# Mutational analysis of a nanobody against a bacterial cytotoxin

The target is a bacterial cytotoxin with the sequence: MARRVSAYRFSNTFKKQYQGLPAEIKKSFRTKLALFLEDMDHPSLRIKKIQGTKNRWEGSVTMKYRFTFHVEGDLVVFRAIGTHDILLRESGK

The starting nanobody (VHH), numbered sequentially rather than by an antibody scheme, is: QWQLVESGGGLVQAGGSLRLSCTASGFALRDFDDGWYRQTAGNEREWVALISAGGSIKYADSVKGRFTISRDNAKNTVYLQMNSLKPEDTAVYYCTAKKTYPRDGDQVYYWGQGTPVTVSS

The predicted pose of the binder on its target:
């Protein structure tokens, strides 16, 4: 039923952006990550496909902060985290 | 393909002991930084113990002196011996294997499905 996630990768880009976040957003992301691992489609994450892409997805940390990922088989690859501006870089093929 | 399978969880009285096991298939644990995390409902996963690929061992302050991590490369299994258990140790325990790719610095995490531990008073 739930889409459990058992493997993921943080890209170097994601890691650098994460390090620059306010502490409260880092904590919020860790809480959201725990939900994501139990169910990738958890409603509070507001997961949706990024328009114009085949395999890029967005999720919410807060009202202002988003993260993006794609899926390689059973592996989730976290791509970016930050304000809505990160979505501008995800369009394309 | 790959798999991490935890076992050994259960119900135990305070002061008691449990040994958790985590067996890997599809990759060799000796090549990874292996560890244990635990989680209570509504919270992030809390780090408990680590045994690095090079054999270095670290523990969270809350478990030092009570928990021991070890790895048996022949059985491709990592263990967590938990002694002097307290009600505060009640959680779902997850085995993890982590590798940092030297080329680009990306970090990959593999997780097991978890084994519940309940410590009653």

All structures and binding outcomes described here come from computational prediction, and none has been measured.

## Q107D, V108D and Y110N

The Q107D/V108D/Y110N variant, set against the starting sequence, is predicted to be a much weaker binder. All three positions lie in CDR3, the binder's third hypervariable loop. Before mutation, Q107 forms a backbone-to-backbone hydrogen bond with target F10 and rests against target K15, V108 packs against target R9, and Y110 covers target A7.

The variant cannot be placed reliably on the target. Replacing two packing side chains with small polar ones may weaken this stretch, but the effects of the three mutations cannot be separated. The starting sequence remains the parent sequence, from which the next variant is made.

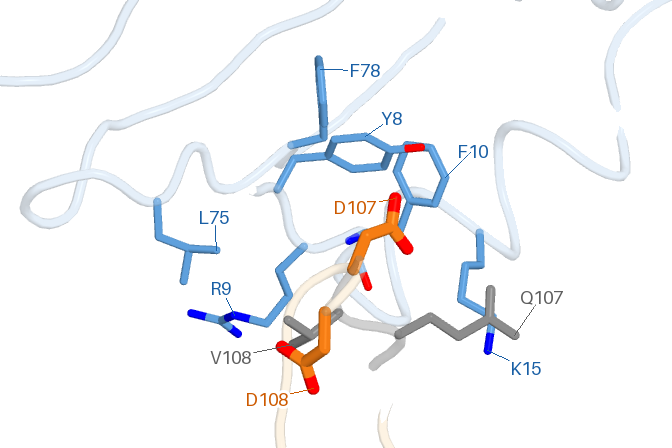
Binder mutations Q107D and V108D, overlaid on the earlier pose near target Y8, R9, F10 and K15, with old side chains in gray, new ones in orange and target residues in blue. Throughout, dashed lines are the polar contacts of just the one model drawn; a bond that most other predictions lack is treated as absent in the text.

## Y101P

After Y101P, the binder is predicted to bind more tightly. Neither tyrosine nor proline at this CDR3 position makes a persistent contact with the target, but contacts shift further along the loop. Binder D106 gains a salt bridge with target K15, while three hydrogen bonds involving backbone atoms disappear: those from binder D104 and D106 to target N12, and that from binder G105 to target K15.

Proline restricts backbone geometry, so it may act indirectly, changing how the loop is presented in this particular sequence. Y101P is carried into the parent sequence.

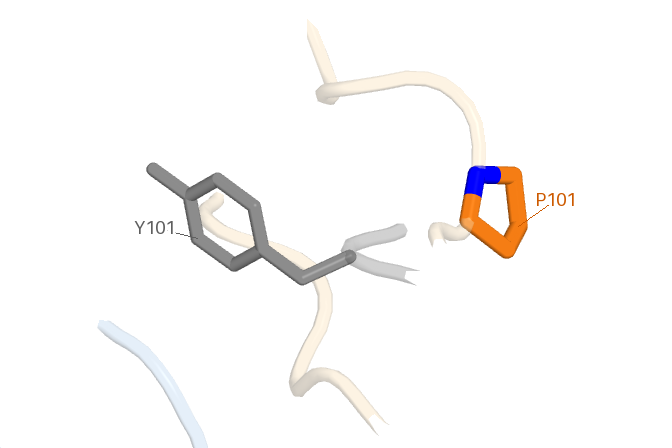
Binder mutation Y101P, with the old binder overlaid on the new pose and no target residue near enough to be drawn.

## D106Y

In terms of predicted binding, D106Y makes the binder far inferior to the parent sequence. The CDR3 aspartate lies against target R9 and forms salt bridges with both R9 and K15, whereas the tyrosine variant has no well-defined binding mode. A carboxylate suits a site flanked by two basic side chains. A neutral ring cannot keep those ion pairs, and in this background nothing appears to compensate. The mutation is set aside.

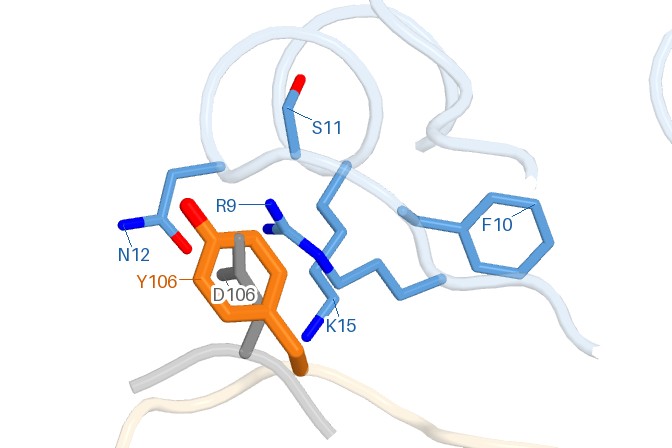
Binder mutation D106Y beside target R9, F10, S11, N12 and K15.

## Y109V

With Y109V introduced, the computed affinity falls sharply. In the parent sequence, CDR3 residue Y109 pairs its backbone with that of target Y8 and packs against target Y8 and F10. The valine variant yields no dependable model of the complex. Valine could in principle make the same backbone hydrogen bond, so the loss more probably reflects a side chain too short to cover the two aromatic residues. Y109 is retained.

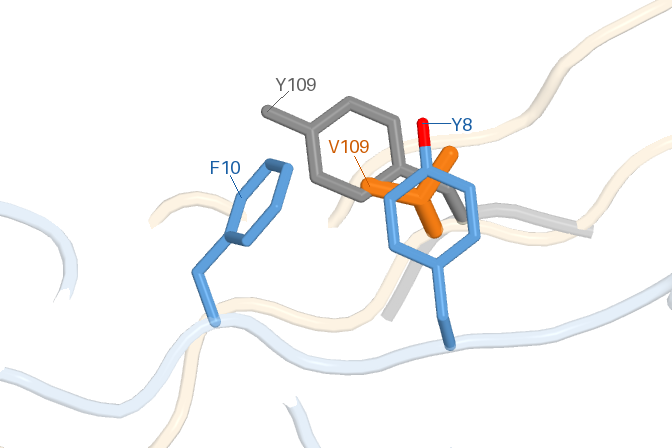
Binder mutation Y109V with target Y8 and F10.

## D106R

The D106R mutant shows greatly diminished binding in the prediction. The aspartate's salt bridges to target R9 and K15 are no longer possible, and no convincing arrangement replaces them. Arginine reverses the charge and would bring a long cationic side chain close to two others, which makes repulsion a plausible contributor. The parent sequence is unchanged.

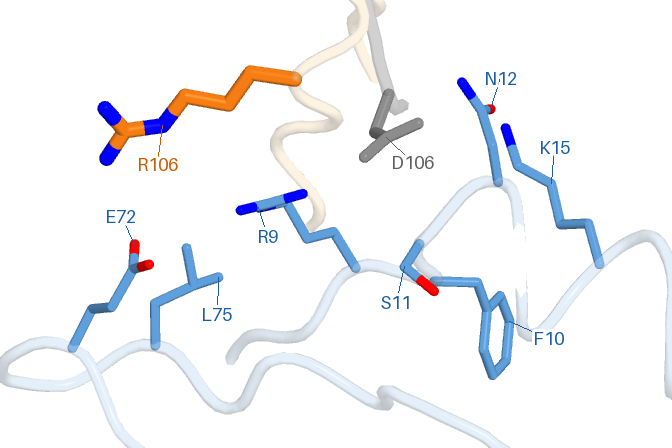
Binder mutation D106R, overlaid on the earlier pose, with target residues including R9, N12, K15 and E72.

## A28R, D106Q and Y109H

Compared with the parent sequence, the A28R/D106Q/Y109H variant is expected to be a much weaker binder. A28, in CDR1, has no lasting contact with the target. In CDR3, D106Q removes the charge that pairs with target R9 and K15, and Y109H offers target Y8 and F10 a smaller, more polar ring.

The variant's position on the target is uncertain. The two CDR3 mutations are the likelier causes because they alter existing contacts, although an effect of A28R cannot be excluded. None is kept.

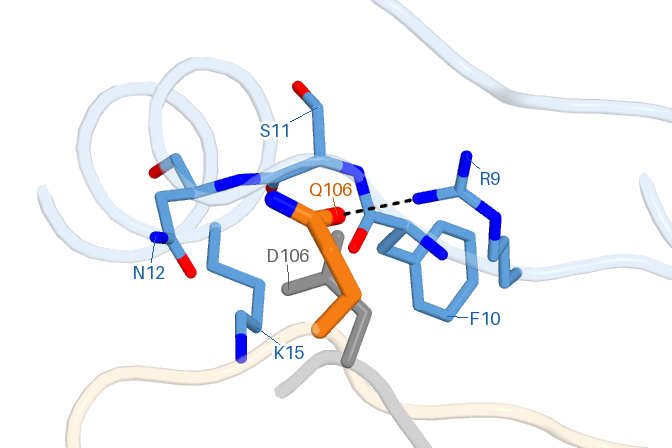
Binder mutation D106Q near target R9, F10, S11, N12 and K15.

## V108K, Y109L and Y110V

After V108K, Y109L and Y110V, the binder is modelled as binding far more loosely. These consecutive CDR3 residues normally lie along a target strand, with V108 against R9, Y109 against Y8 and F10, and Y110 against A7. The variant places a lysine where it would neighbour target R9 and exchanges both rings for smaller aliphatic groups. No reliable complex emerges, and charge repulsion, lost packing or both could be responsible. The parent sequence stands.

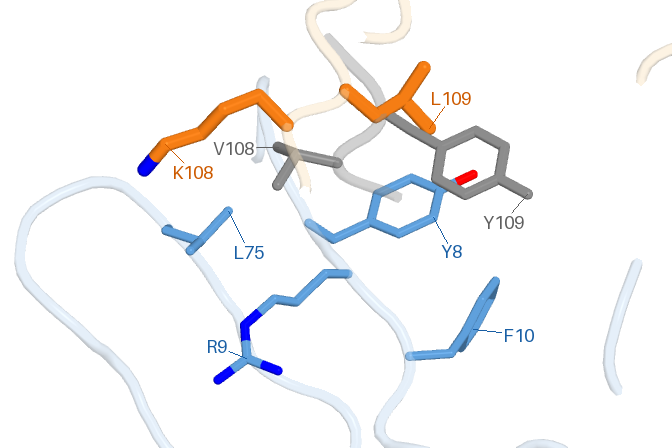
Binder mutations Y109L and V108K, overlaid on the earlier pose beside target Y8, R9, F10 and L75.

## D106L

As a ligand for the target, the D106L variant is predicted to be markedly inferior to the parent sequence. Leucine might be expected to preserve some packing against the aliphatic part of target R9, but it cannot form the aspartate's salt bridges with R9 and K15. The model settles on no clear orientation, which suggests that hydrophobic bulk alone does not replace those interactions. Leucine is not adopted.

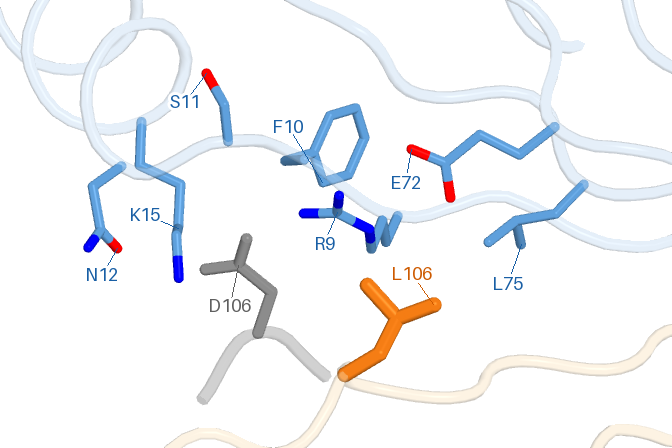
Binder mutation D106L, overlaid on the earlier pose, with target residues including R9, N12, K15 and L75.

## Q107D

With Q107D introduced alone, the predicted affinity drops steeply. In the current parent sequence, this CDR3 glutamine only grazes target Y8, R9 and F10, a looser association than it has in the starting design. The aspartate variant nevertheless cannot be positioned with confidence.

Such slight contacts do not explain so large a loss. One possibility is that another negative charge next to binder D106 disturbs the loop. The parent sequence keeps its glutamine.

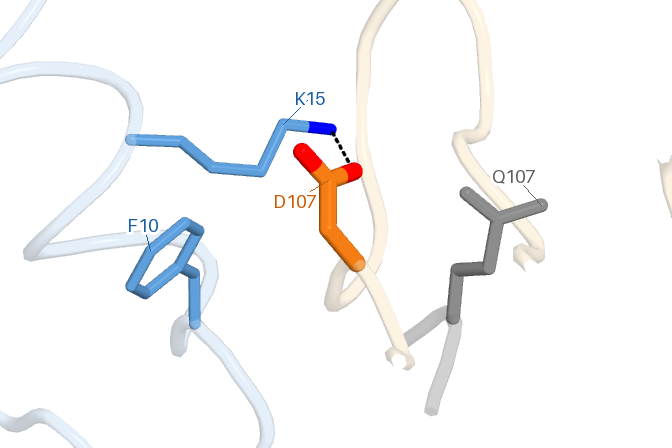
Binder mutation Q107D with target F10 and K15.

## Y110S

For the Y110S mutant, modelled binding is severely diminished. The CDR3 tyrosine rests on target A7, and with serine in its place the binding mode is unresolved. Alanine presents only a methyl group, so its partner probably has to supply most of the reach and contact surface. Serine keeps a hydroxyl but offers little of either, and it is not carried forward.

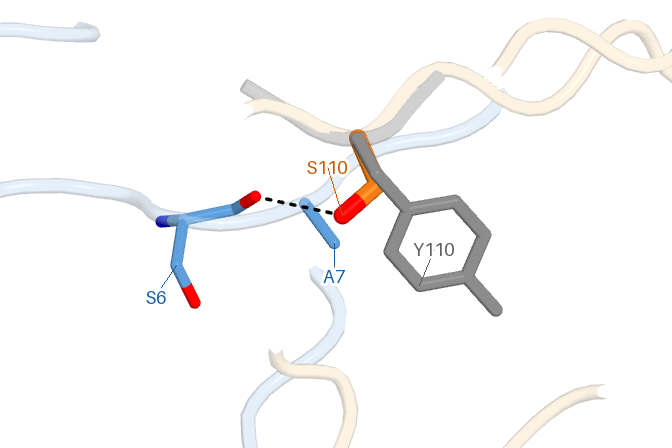
Binder mutation Y110S with target S6 and A7.

## Y110R

The Y110R variant, set against the parent sequence, is predicted to be a weaker binder. The complex is still defined, but the tyrosine's packing on target A7 gives way to marginal contact between the arginine and target S6 and A7. The long arginine side chain may stand in for part of the tyrosine, which would account for a smaller penalty than serine incurs. Y110 stays in place.

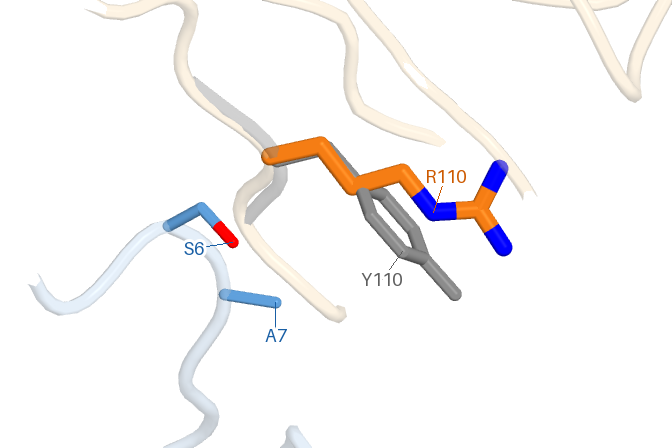
Binder mutation Y110R beside target S6 and A7.

## Y110F

After Y110F, the binder is expected to bind much more loosely. Phenylalanine keeps the ring and lacks only the hydroxyl, yet the variant has no trustworthy placement on the target. The contacts do not account for this, since Y110 packs on target A7 without any hydrogen bond to the target.

Taken with serine and arginine, the result may indicate a preference for a long side chain with a polar tip. Aromatic character alone appears insufficient, and tyrosine is retained.

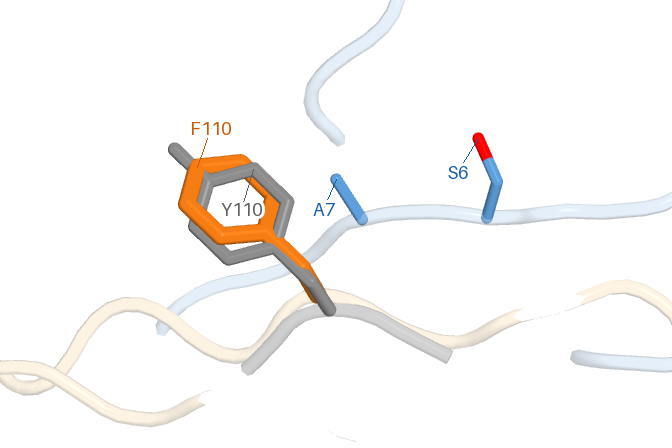
Binder mutation Y110F next to target S6 and A7.

## Y109D

In terms of computed binding, Y109D leaves the binder far below the parent sequence. The ring that lies against target Y8 and F10 is replaced by a short carboxylate, and no definite complex is obtained. Aspartate offers little nonpolar surface and is costly to remove from water, so it is probably a poor partner for this aromatic patch. The mutation is discarded.

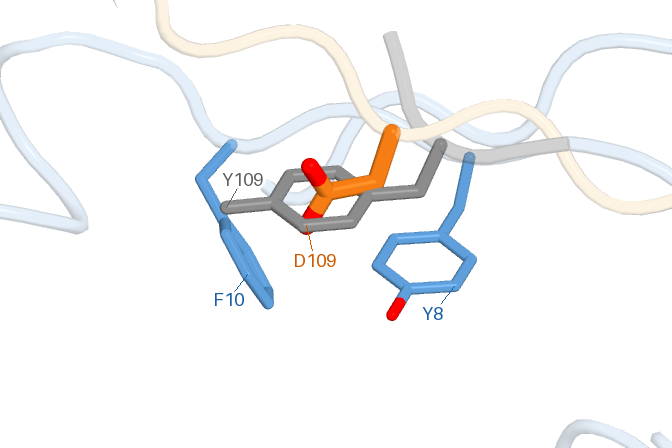
Binder mutation Y109D beside target Y8 and F10.

## Y109W

With Y109W introduced, the modelled affinity falls substantially. Tryptophan is aromatic, but the variant gives no secure arrangement in which the packing on target Y8 and F10, or the backbone bond to Y8, can be assessed. The larger indole may not fit while the two backbones stay close enough to pair. Since valine and aspartate also fare badly, the site seems to select for the particular shape of tyrosine, which is kept.

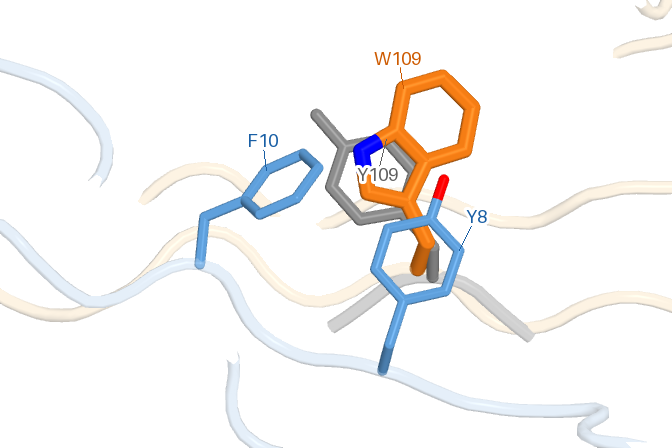
Binder mutation Y109W next to target Y8 and F10.

## Q107Y

The Q107Y mutant has strongly diminished predicted binding. Glutamine makes only glancing contact with target Y8, R9 and F10, and the larger tyrosine leaves the binder without a reliable orientation. As with Q107D, direct contacts offer no explanation. The sensitivity to two such different residues may instead reflect an influence on CDR3 conformation in this background. The parent sequence is unchanged.

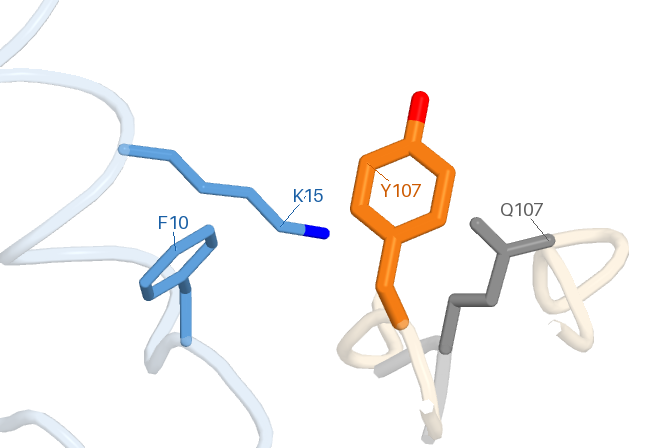
Binder mutation Q107Y with target F10 and K15.

## F32A, D106Y and Q107D

The F32A/D106Y/Q107D variant, set against the parent sequence, is predicted to be a stronger binder. Position 32, in CDR1, makes no sustained target contact as either phenylalanine or alanine. At position 106, the salt bridges to target R9 and K15 are lost, but the tyrosine packs against target R9 and N12 and hydrogen-bonds to N12. Binder D107 only brushes target Y8 and R9, and binder V108 loses its packing on R9.

D106Y and Q107D are each highly unfavorable alone, so the effects are not additive. Removing the bulky F32 might let CDR3 settle differently, or D107 might restore the local negative charge lost at position 106. Neither F32A alone nor the CDR3 pair alone is examined, so the gain can be assigned only to the combination. All three mutations enter the parent sequence.

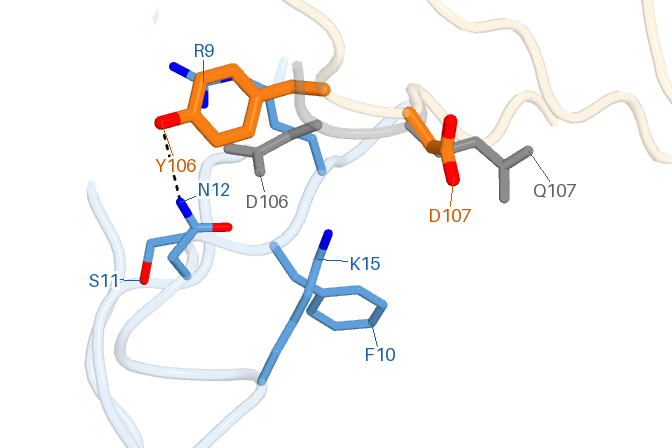
Binder mutations D106Y and Q107D with target R9, F10, S11, N12 and K15.

## P101Y

After P101Y, which restores the starting residue, the binder is predicted to bind more tightly than the parent sequence. Neither residue at this CDR3 position engages the target consistently, so direct contacts do not explain the gain. Proline is preferred in the starting background and tyrosine alongside A32, Y106 and D107, which suggests that a backbone constraint suited to one version of the loop is less suited to another. P101Y is retained.

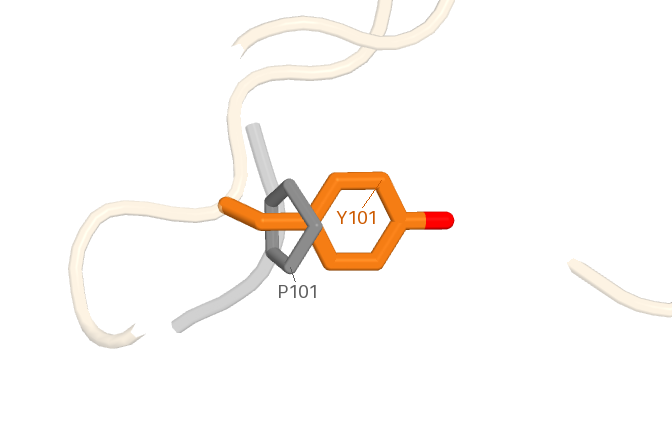
Binder mutation P101Y, with no target residue near enough to be drawn.

## The resulting design

The best design of the series differs from the start by F32A, D106Y and Q107D. It is predicted to bind far better than the starting sequence, and its interface is modelled with confidence.

Its sequence is: QWQLVESGGGLVQAGGSLRLSCTASGFALRDADDGWYRQTAGNEREWVALISAGGSIKYADSVKGRFTISRDNAKNTVYLQMNSLKPEDTAVYYCTAKKTYPRDGYDVYYWGQGTPVTVSS

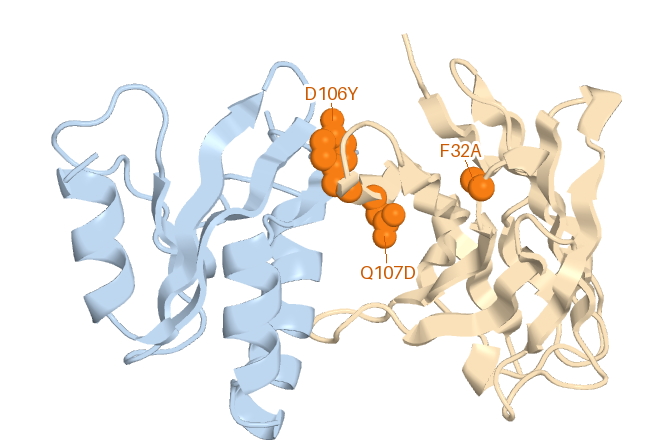
The whole final complex, with the target in pale blue, the binder in pale orange and the side chains changed by F32A, D106Y and Q107D as orange spheres.

## What the predictions favor against this target

The predictions favor a binder that pairs its backbone with the target segment from S6 to F10 and covers the side chains there with aromatic residues. Binder Y109 bonds to the backbone of target Y8 and packs against Y8 and F10, while binder Y110 covers target A7. Framework residue W111 bonds to the backbone of target S6, hydrogen-bonds to target Y8 and packs against Y8 and L37.

Other framework residues extend the interface. Binder W2 lies against target S6, A7 and D74, and binder Q113 against target R4. On the helical part of the site, binder E44 forms salt bridges with target K27 and R30, and binder R45 rests on target L37. No framework position is varied, so the case for preserving these residues comes from their modelled contacts alone.

Beside target R9, the favored residue at binder position 106 depends on context. Aspartate is preferred to every single replacement tried, but tyrosine serves in the best design, together with A32, D107 and Y101. These residues are best treated as a set.

Above all, the predictions favor keeping tyrosine at both 109 and 110, where even aromatic substitutes are heavily penalized. They argue against shortening or charging those side chains, placing arginine or leucine at 106, and changing either 106 or 107 in isolation.